The target is a bacterial NIPSNAP domain-containing protein. The site considered here combines helical surface with a neighboring stretch of β-strand, and the binder is a nanobody (VHH) of 124 residues.

Target sequence: MIVEERIYRIRGGKMQEYLKLVREEGIAIQAPILGNLIGYFVTDIGPLSQVIHMWGYASLDDRAERRGKLAEDQRWQAFIPRLSVLIESSENRILLPTDFSPLR

Starting nanobody: QVQLVESGGGLVQAGGSLRLSCAASRYTLSVYTVAWFRRAPGKEREFVAAIIKNGGSTYYADSVKGRFTISRDHAKNTVSLQMNSLRPEDTAVYYCAITDPNHRVERPRLYDYWGQGTRVTVSA

Computed backbone of the complex, before any changes:
Amino acid sequence: MIVEERIYRIRGGKMQEYLKLVREEGIAIQAPILGNLIGYFVTDIGPLSQVIHMWGYASLDDRAERRGKLAEDQRWQAFIPRLSVLIESSENRILLPTDFSPLR
Amino acid sequence: QVQLVESGGGLVQAGGSLRLSCAASRYTLSVYTVAWFRRAPGKEREFVAAIIKNGGSTYYADSVKGRFTISRDHAKNTVSLQMNSLRPEDTAVYYCAITDPNHRVERPRLYDYWGQGTRVTVSA
Repeated sequence: MIVEERIYRIRGGKMQEYLKLVREEGIAIQAPILGNLIGYFVTDIGPLSQVIHMWGYASLDDRAERRGKLAEDQRWQAFIPRLSVLIESSENRILLPTDFSPLR
Repeated sequence: QVQLVESGGGLVQAGGSLRLSCAASRYTLSVYTVAWFRRAPGKEREFVAAIIKNGGSTYYADSVKGRFTISRDHAKNTVSLQMNSLRPEDTAVYYCAITDPNHRVERPRLYDYWGQGTRVTVSA
């Protein structure tokens, strides 16, 4: 299993709007297609105005297939421009669980 | 249904120029980072150039820097690759691809959707 960590910095004053769009529309499209939402978090203490969400995949090939299906989904294509304007910057990384990780 | 379409490939002599275009029918390309990759026969896909979502910063592989220019046309919903001073080693199938992060991503496996490619042949 691999884990993708996605880290978004949300534009000032836009966090509640971001969360509303994802809660009401985005997650119902994204989660079934990507298949393994590990967690979706907002920073409380530390670097502020960040959303961190983590997705599990069997492999990078599995990720590529699932993210390709997401990109083709017409609901997602209509949704993502509205979400994207709320994001100031984003980054991602691919993680490998250690043998002592509960998630492996 | 094909959602990303590359065009502008062809045969050109060394030193010549080509302009590739990536068009989308159902994607708003400005909300994605859009990159060009290429694959020479018998080789893996390699990164060529990208234009970052939200602001349009660009970056290039060292092998094409100064010769290739990536650009975005918001009104036409296209991304183009102007290729100047072409060399025989630029011969490849060129692909456009999209991804979500707004930073430099050069690994093909981190791109979410791909066009079918356009062939570029540079003769000596």

On the target, the helical part of the site includes R63, R67, A71, E72, Q77, I80, P81 and S84. The loop residue I87 leads into the strand from E88 to N92, and R6 lies on another strand. Numbering is sequential along each chain and follows no antibody scheme. Every structure and binding outcome here is a prediction, with no measurement behind it.

The first candidate carries three mutations in the nanobody's CDR3 loop: P101E, N102T and H103R. The starting design, which is the initial running best, cannot be placed reliably on the target, so the old contacts are unknown. Predicted binding is weaker. The candidate's placement is also uncertain, leaving no structural explanation.

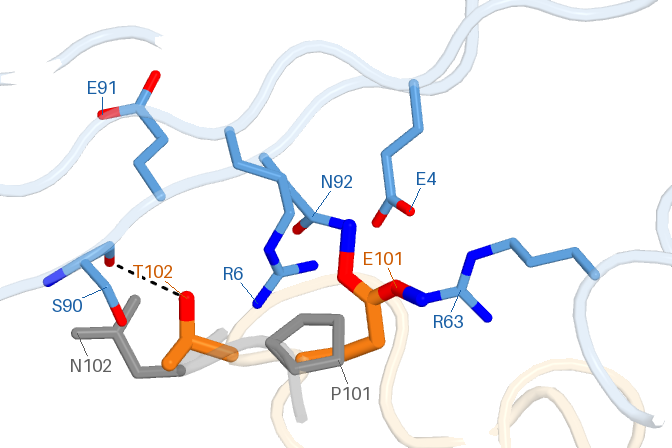
P101E and N102T near target R6, R63 and S90 to N92, with the old binder laid onto the new pose, old side chains in gray, new ones in orange and target residues in blue. Only one of the repeated predictions is pictured each time, with dashes for its possible hydrogen bonds; a bond that most other predictions lack is treated as absent in the text.

H103P alone replaces the same histidine, whose partners are unknown, with proline. By the model, this candidate is less likely to bind. Proline removes a backbone hydrogen-bond donor and restricts the loop, but without a dependable structure neither effect can be blamed.

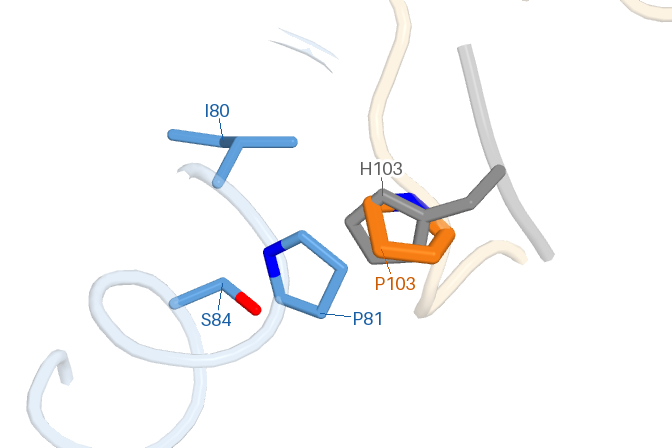
H103P near target I80, P81 and S84, with the old binder laid onto the new pose.

Further along CDR3, L110S exchanges a leucine with no assigned contacts for a small polar residue. The mutation is computed to be unfavorable. The complex remains ill defined, and the cause is open.

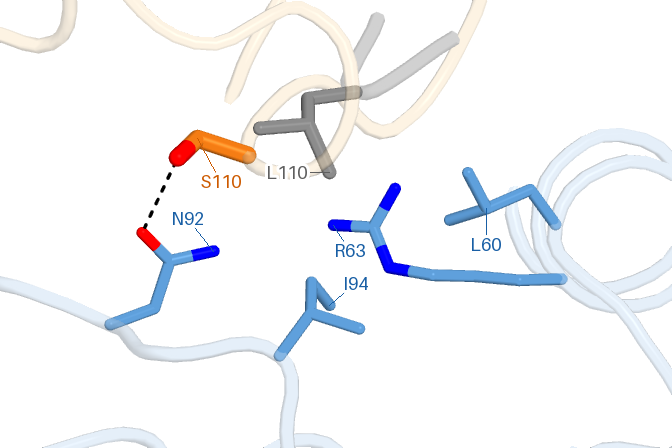
L110S with target L60, R63, N92 and I94.

P101Q, N102E and Y113N together alter three CDR3 residues whose contacts are likewise unknown. Binding is predicted to be weaker than for the start. No trustworthy arrangement emerges, and the three effects cannot be separated.

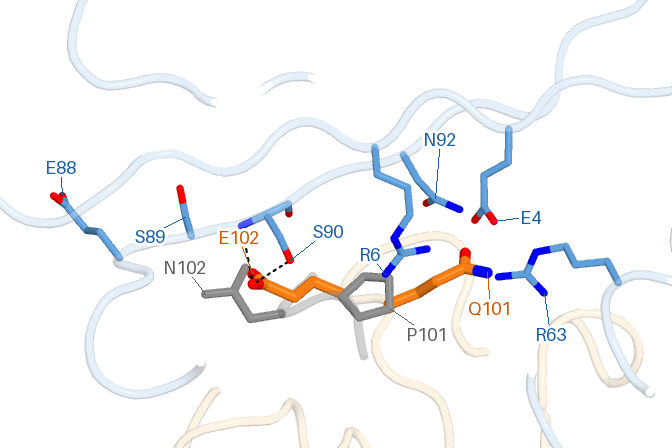
P101Q and N102E with target R6, R63, E88 to S90 and N92.

The next candidate pairs Y27F in CDR1 with P101I in CDR3, again with no known partners for the old residues. Predicted binding is stronger, and this becomes the running best. The nanobody now has a defined position, with I101 lying against target S90, E91 and N92, and F27 grazing target A71 and Q77. Isoleucine plausibly supplies nonpolar packing while freeing the backbone to follow the target strand, although this comparison cannot divide the credit between the mutations.

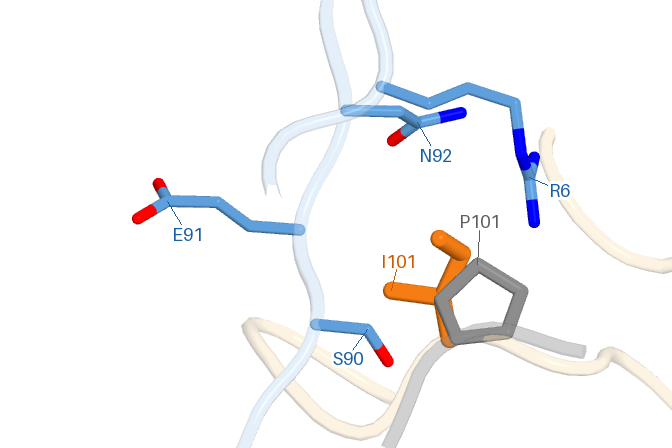
P101I with target R6, S90, E91 and N92.

On that background come V31Q, N102Y and H103N. V31 in CDR1 rests on target I80, P81 and S84. N102 touches target S89 and hydrogen-bonds to the backbone of E88 and S90, H103 lies against target E91, and both pair their backbones with that of S90. The model finds the candidate less likely to bind and can no longer place it reliably. Disruption at the helix, the strand or both could be responsible.

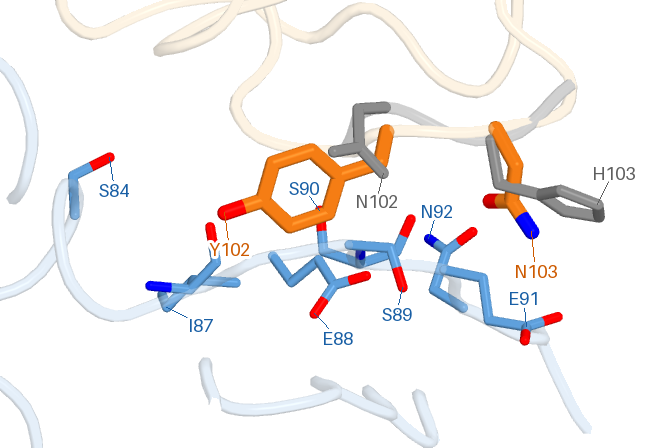
N102Y and H103N near target S84 and I87 to N92, with the variant laid onto the earlier pose.

I101N puts a polar amide in place of the isoleucine that covers target S90, E91 and N92. Predicted binding weakens, and the placement becomes uncertain. Because the two side chains are broadly similar in size, the result suggests that nonpolar character or branching matters here.

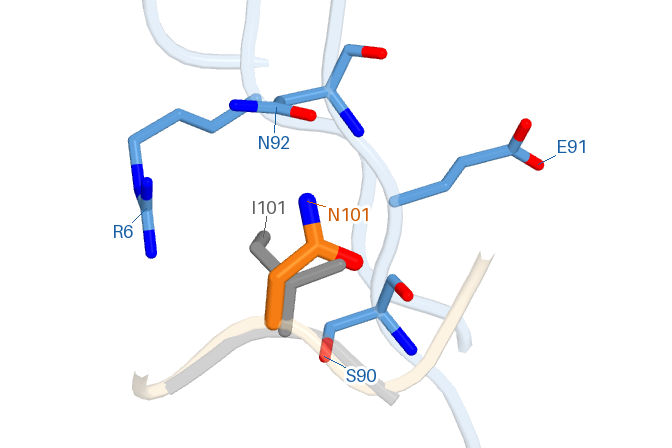
I101N near target R6 and S90 to N92, with the variant laid onto the earlier pose.

I101W brings a large aromatic side chain to the same strand contact. It is computed to be unfavorable, with no dependable new contacts. Hydrophobicity alone seems insufficient, perhaps because the indole is too broad for the space.

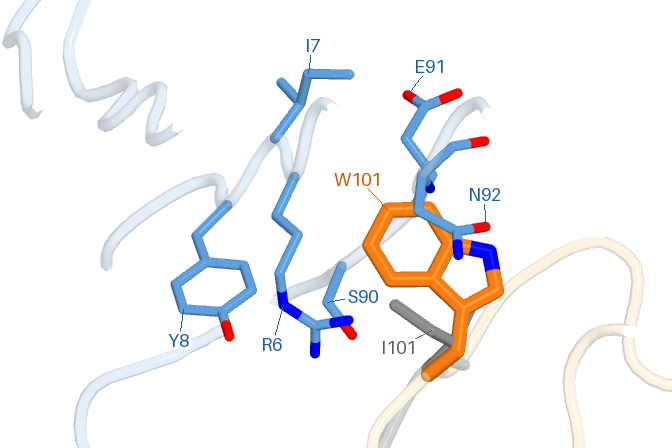
I101W near target R6 to Y8 and S90 to N92, with the variant laid onto the earlier pose.

With I101S, the side chain facing target S90 to N92 becomes small and polar. Predicted binding is far weaker, and the defined arrangement is lost. Serine probably offers too little surface to replace the packing of isoleucine.

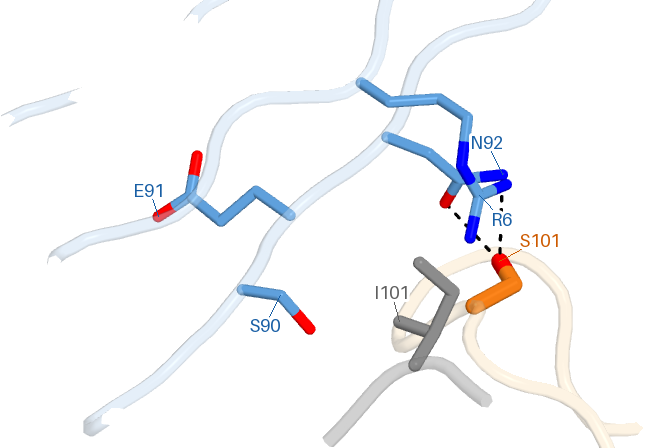
I101S with target R6, S90, E91 and N92.

V31T keeps the shape of the valine on target I80, P81 and S84, but turns one methyl group into a hydroxyl. This candidate is less likely to bind, by the model, and its position is unresolved. A hydroxyl beside isoleucine and proline may give up water without finding a new hydrogen-bond partner.

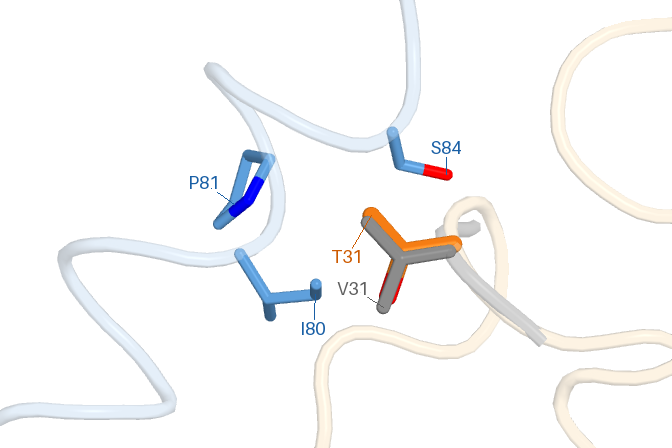
V31T near target I80, P81 and S84, with the variant laid onto the earlier pose.

R109I replaces a CDR3 arginine that only brushes target L60. Predicted binding is far stronger, and the mutation is carried forward. I109 packs against L60, and its backbone hydrogen-bonds to target R63. Elsewhere, nanobody Q3 gains a hydrogen bond to target Q77, the V31 backbone gains one to target S84, and Y32 settles on target I80. Nanobody V2 leaves target E72, and D112 loses its salt bridge with R63. A nonpolar partner for L60 and the removal of a positive charge near R63 are both plausible reasons for the gain.

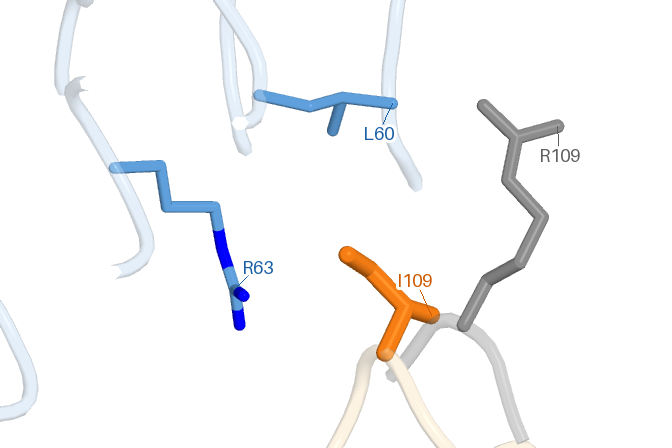
R109I with target L60 and R63.

I101F substitutes a phenyl ring for the isoleucine, which in this running best contacts target R6, S90 and E91. The change is computed to be unfavorable. The nanobody shifts, and F101 meets target R63, N92 and I94 instead. Nanobody K53 gains a hydrogen bond to target S90, while D100 forms a salt bridge with target R63 but approaches the like-charged E4. V31 and Y32 lose contacts with target I80, P81 and S84, so the ring appears to be accommodated at the expense of CDR1.

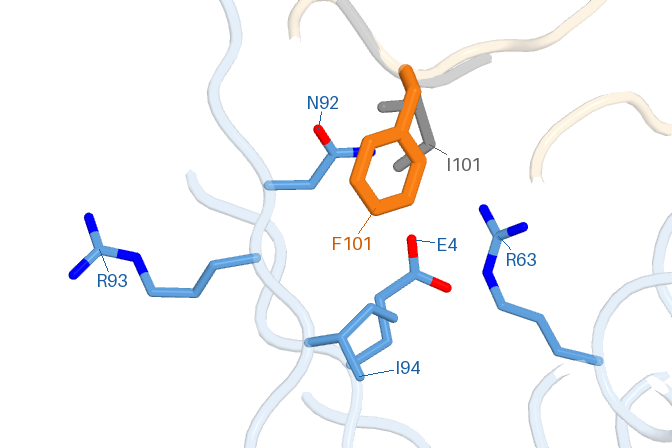
I101F near target E4, R63 and N92 to I94, with the old binder laid onto the new pose.

In CDR2, K53F replaces a lysine in marginal contact with target S84, I87 and S90. The model makes this candidate more likely to bind, and it becomes the running best. F53 lies against I87, and neighboring nanobody N54 gains a hydrogen bond to the I87 backbone. The ring probably suits that aliphatic side chain better than a flexible, charged lysine does.

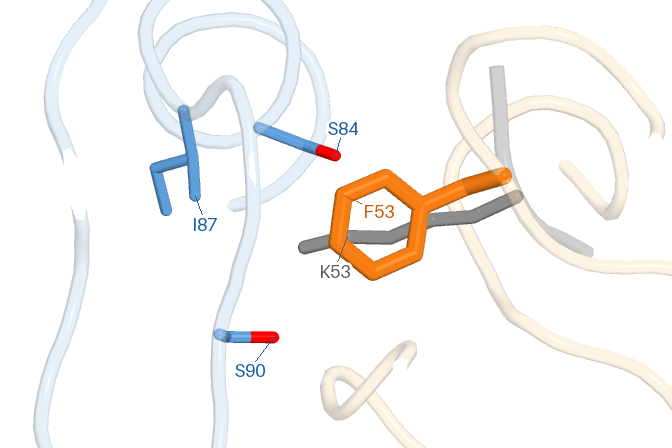
K53F with target S84, I87 and S90.

N102Y now appears alone. The asparagine touches target S89, bonds through its side chain to the backbone of E88 and S90, and bonds through its own backbone to S90. Predicted binding is far weaker. Y102 leans on S89 and S90 but keeps none of those hydrogen bonds, which suggests that packing cannot replace polar pairing along this strand.

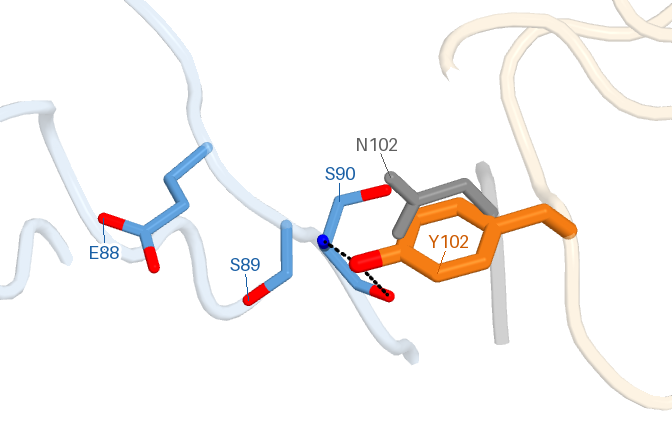
N102Y with target E88, S89 and S90.

N54Y and I101Y introduce tyrosines into two loops. N54 hydrogen-bonds to target R11 and the I87 backbone, while I101 sits against target R6, S90 and E91. The pair is computed to be strongly unfavorable and yields no reliable complex. This agrees with the other aromatic residues at position 101, though losing the bonds of N54 may also contribute.

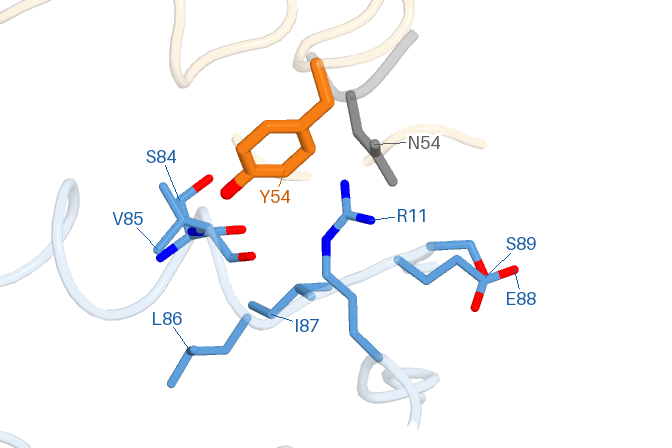
N54Y near target R11 and S84 to S89, with the variant laid onto the earlier pose.

Another candidate combines R26K, D100G and N102D. R26 in CDR1 rests on target Q77. D100 in CDR3 forms salt bridges with target R6 and R67, a hydrogen bond to Y8, and a bond from its backbone to S90. N102 holds target E88 to S90 as before. Predicted binding is stronger, and all three mutations enter the running best.

K26 only skims target Q74 and Q77, and G100 retains just the backbone bond. D102 packs against target S89 and S90 and preserves the hydrogen bonds to S90, though not to E88. Nanobody N54 also loses its bond to target I87. These contacts, mostly losses, do not explain the gain. Glycine may let the loop relax, but no mutation is tested separately.

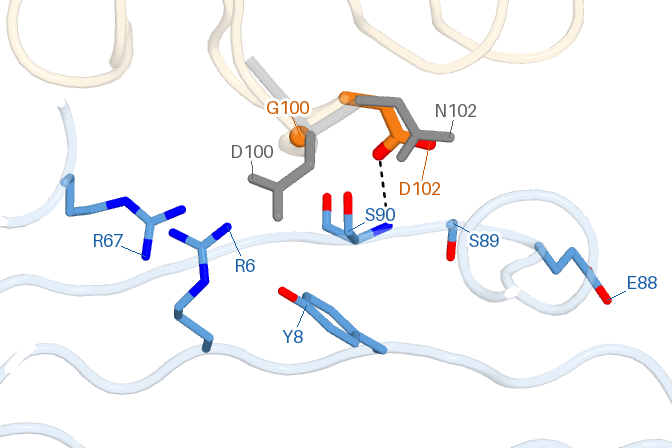
D100G and N102D with target R6, Y8, R67 and E88 to S90.

K26R and F27Y restore the starting CDR1 residues, replacing a lysine at the fringe of target Q74 and Q77 and a phenylalanine seated on target A71 and Q77. By the model, this candidate is far less likely to bind. R26 stays peripheral, Y27 contacts target A71 and E72 rather than Q77, and the V31 backbone loses its bond to target S84. The added hydroxyl may displace CDR1, although a contribution from K26R cannot be excluded.

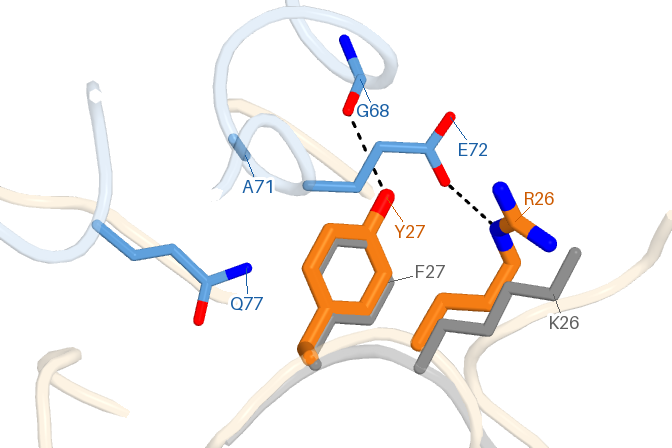
K26R and F27Y near target G68, A71, E72 and Q77, with the old binder laid onto the new pose.

I101P returns proline to the position packed against target R6 and S90 to N92. Predicted binding is weaker. P101 contacts target I80 and I87, with its backbone bonded to R6. Nanobody G100 loses its bond to target S90, and D102 loses both its packing on S89 and its backbone pairing with S90. Proline apparently pulls the loop out of register with the strand, supporting a role for P101I in the earlier gain.

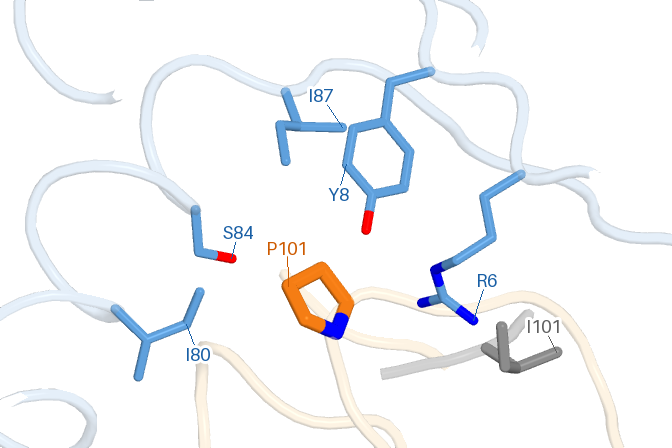
I101P near target R6, Y8, I80, S84 and I87, with the old binder laid onto the new pose.

The highest-ranked design in the series carries R26K, Y27F, K53F, D100G, P101I, N102D and R109I. Its predicted binding is far stronger than that of the start, and its interface is modelled with confidence.

Final nanobody: QVQLVESGGGLVQAGGSLRLSCAASKFTLSVYTVAWFRRAPGKEREFVAAIIFNGGSTYYADSVKGRFTISRDHAKNTVSLQMNSLRPEDTAVYYCAITGIDHRVERPILYDYWGQGTRVTVSA

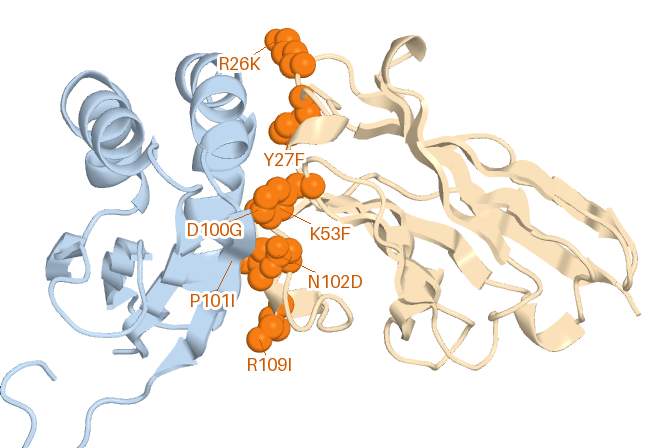
The whole final complex, with the target in pale blue, the binder in pale orange and the side chains that differ from the start as orange spheres.

Against this target, the predictions favor a CDR3 whose residues 100 to 103 follow the strand and hydrogen-bond around target S90. Binder position 101 does best with branched, aliphatic isoleucine, while proline, aromatic rings and small polar residues all fare worse. Position 102 suits a short hydrogen-bonding side chain, aspartate or asparagine, and disfavors tyrosine. H103 adds packing on target E91. Glycine serves at 100, at least alongside K26 and D102, so salt bridges there appear dispensable. Near target L60 and R63, isoleucine is strongly preferred to arginine at 109.

Around that core, the predictions favor nonpolar side chains: F53 on target I87, V31 on target P81 and S84 and, less certainly, F27 on target A71 and Q77. An added hydroxyl is best avoided at 31 and probably at 27. Binder Q3, Y32, D112 and Y113 complete the modelled interface, meeting target Q77, I80, R67 and the A71 and E72 pair respectively, though their own side-chain preferences remain unsettled.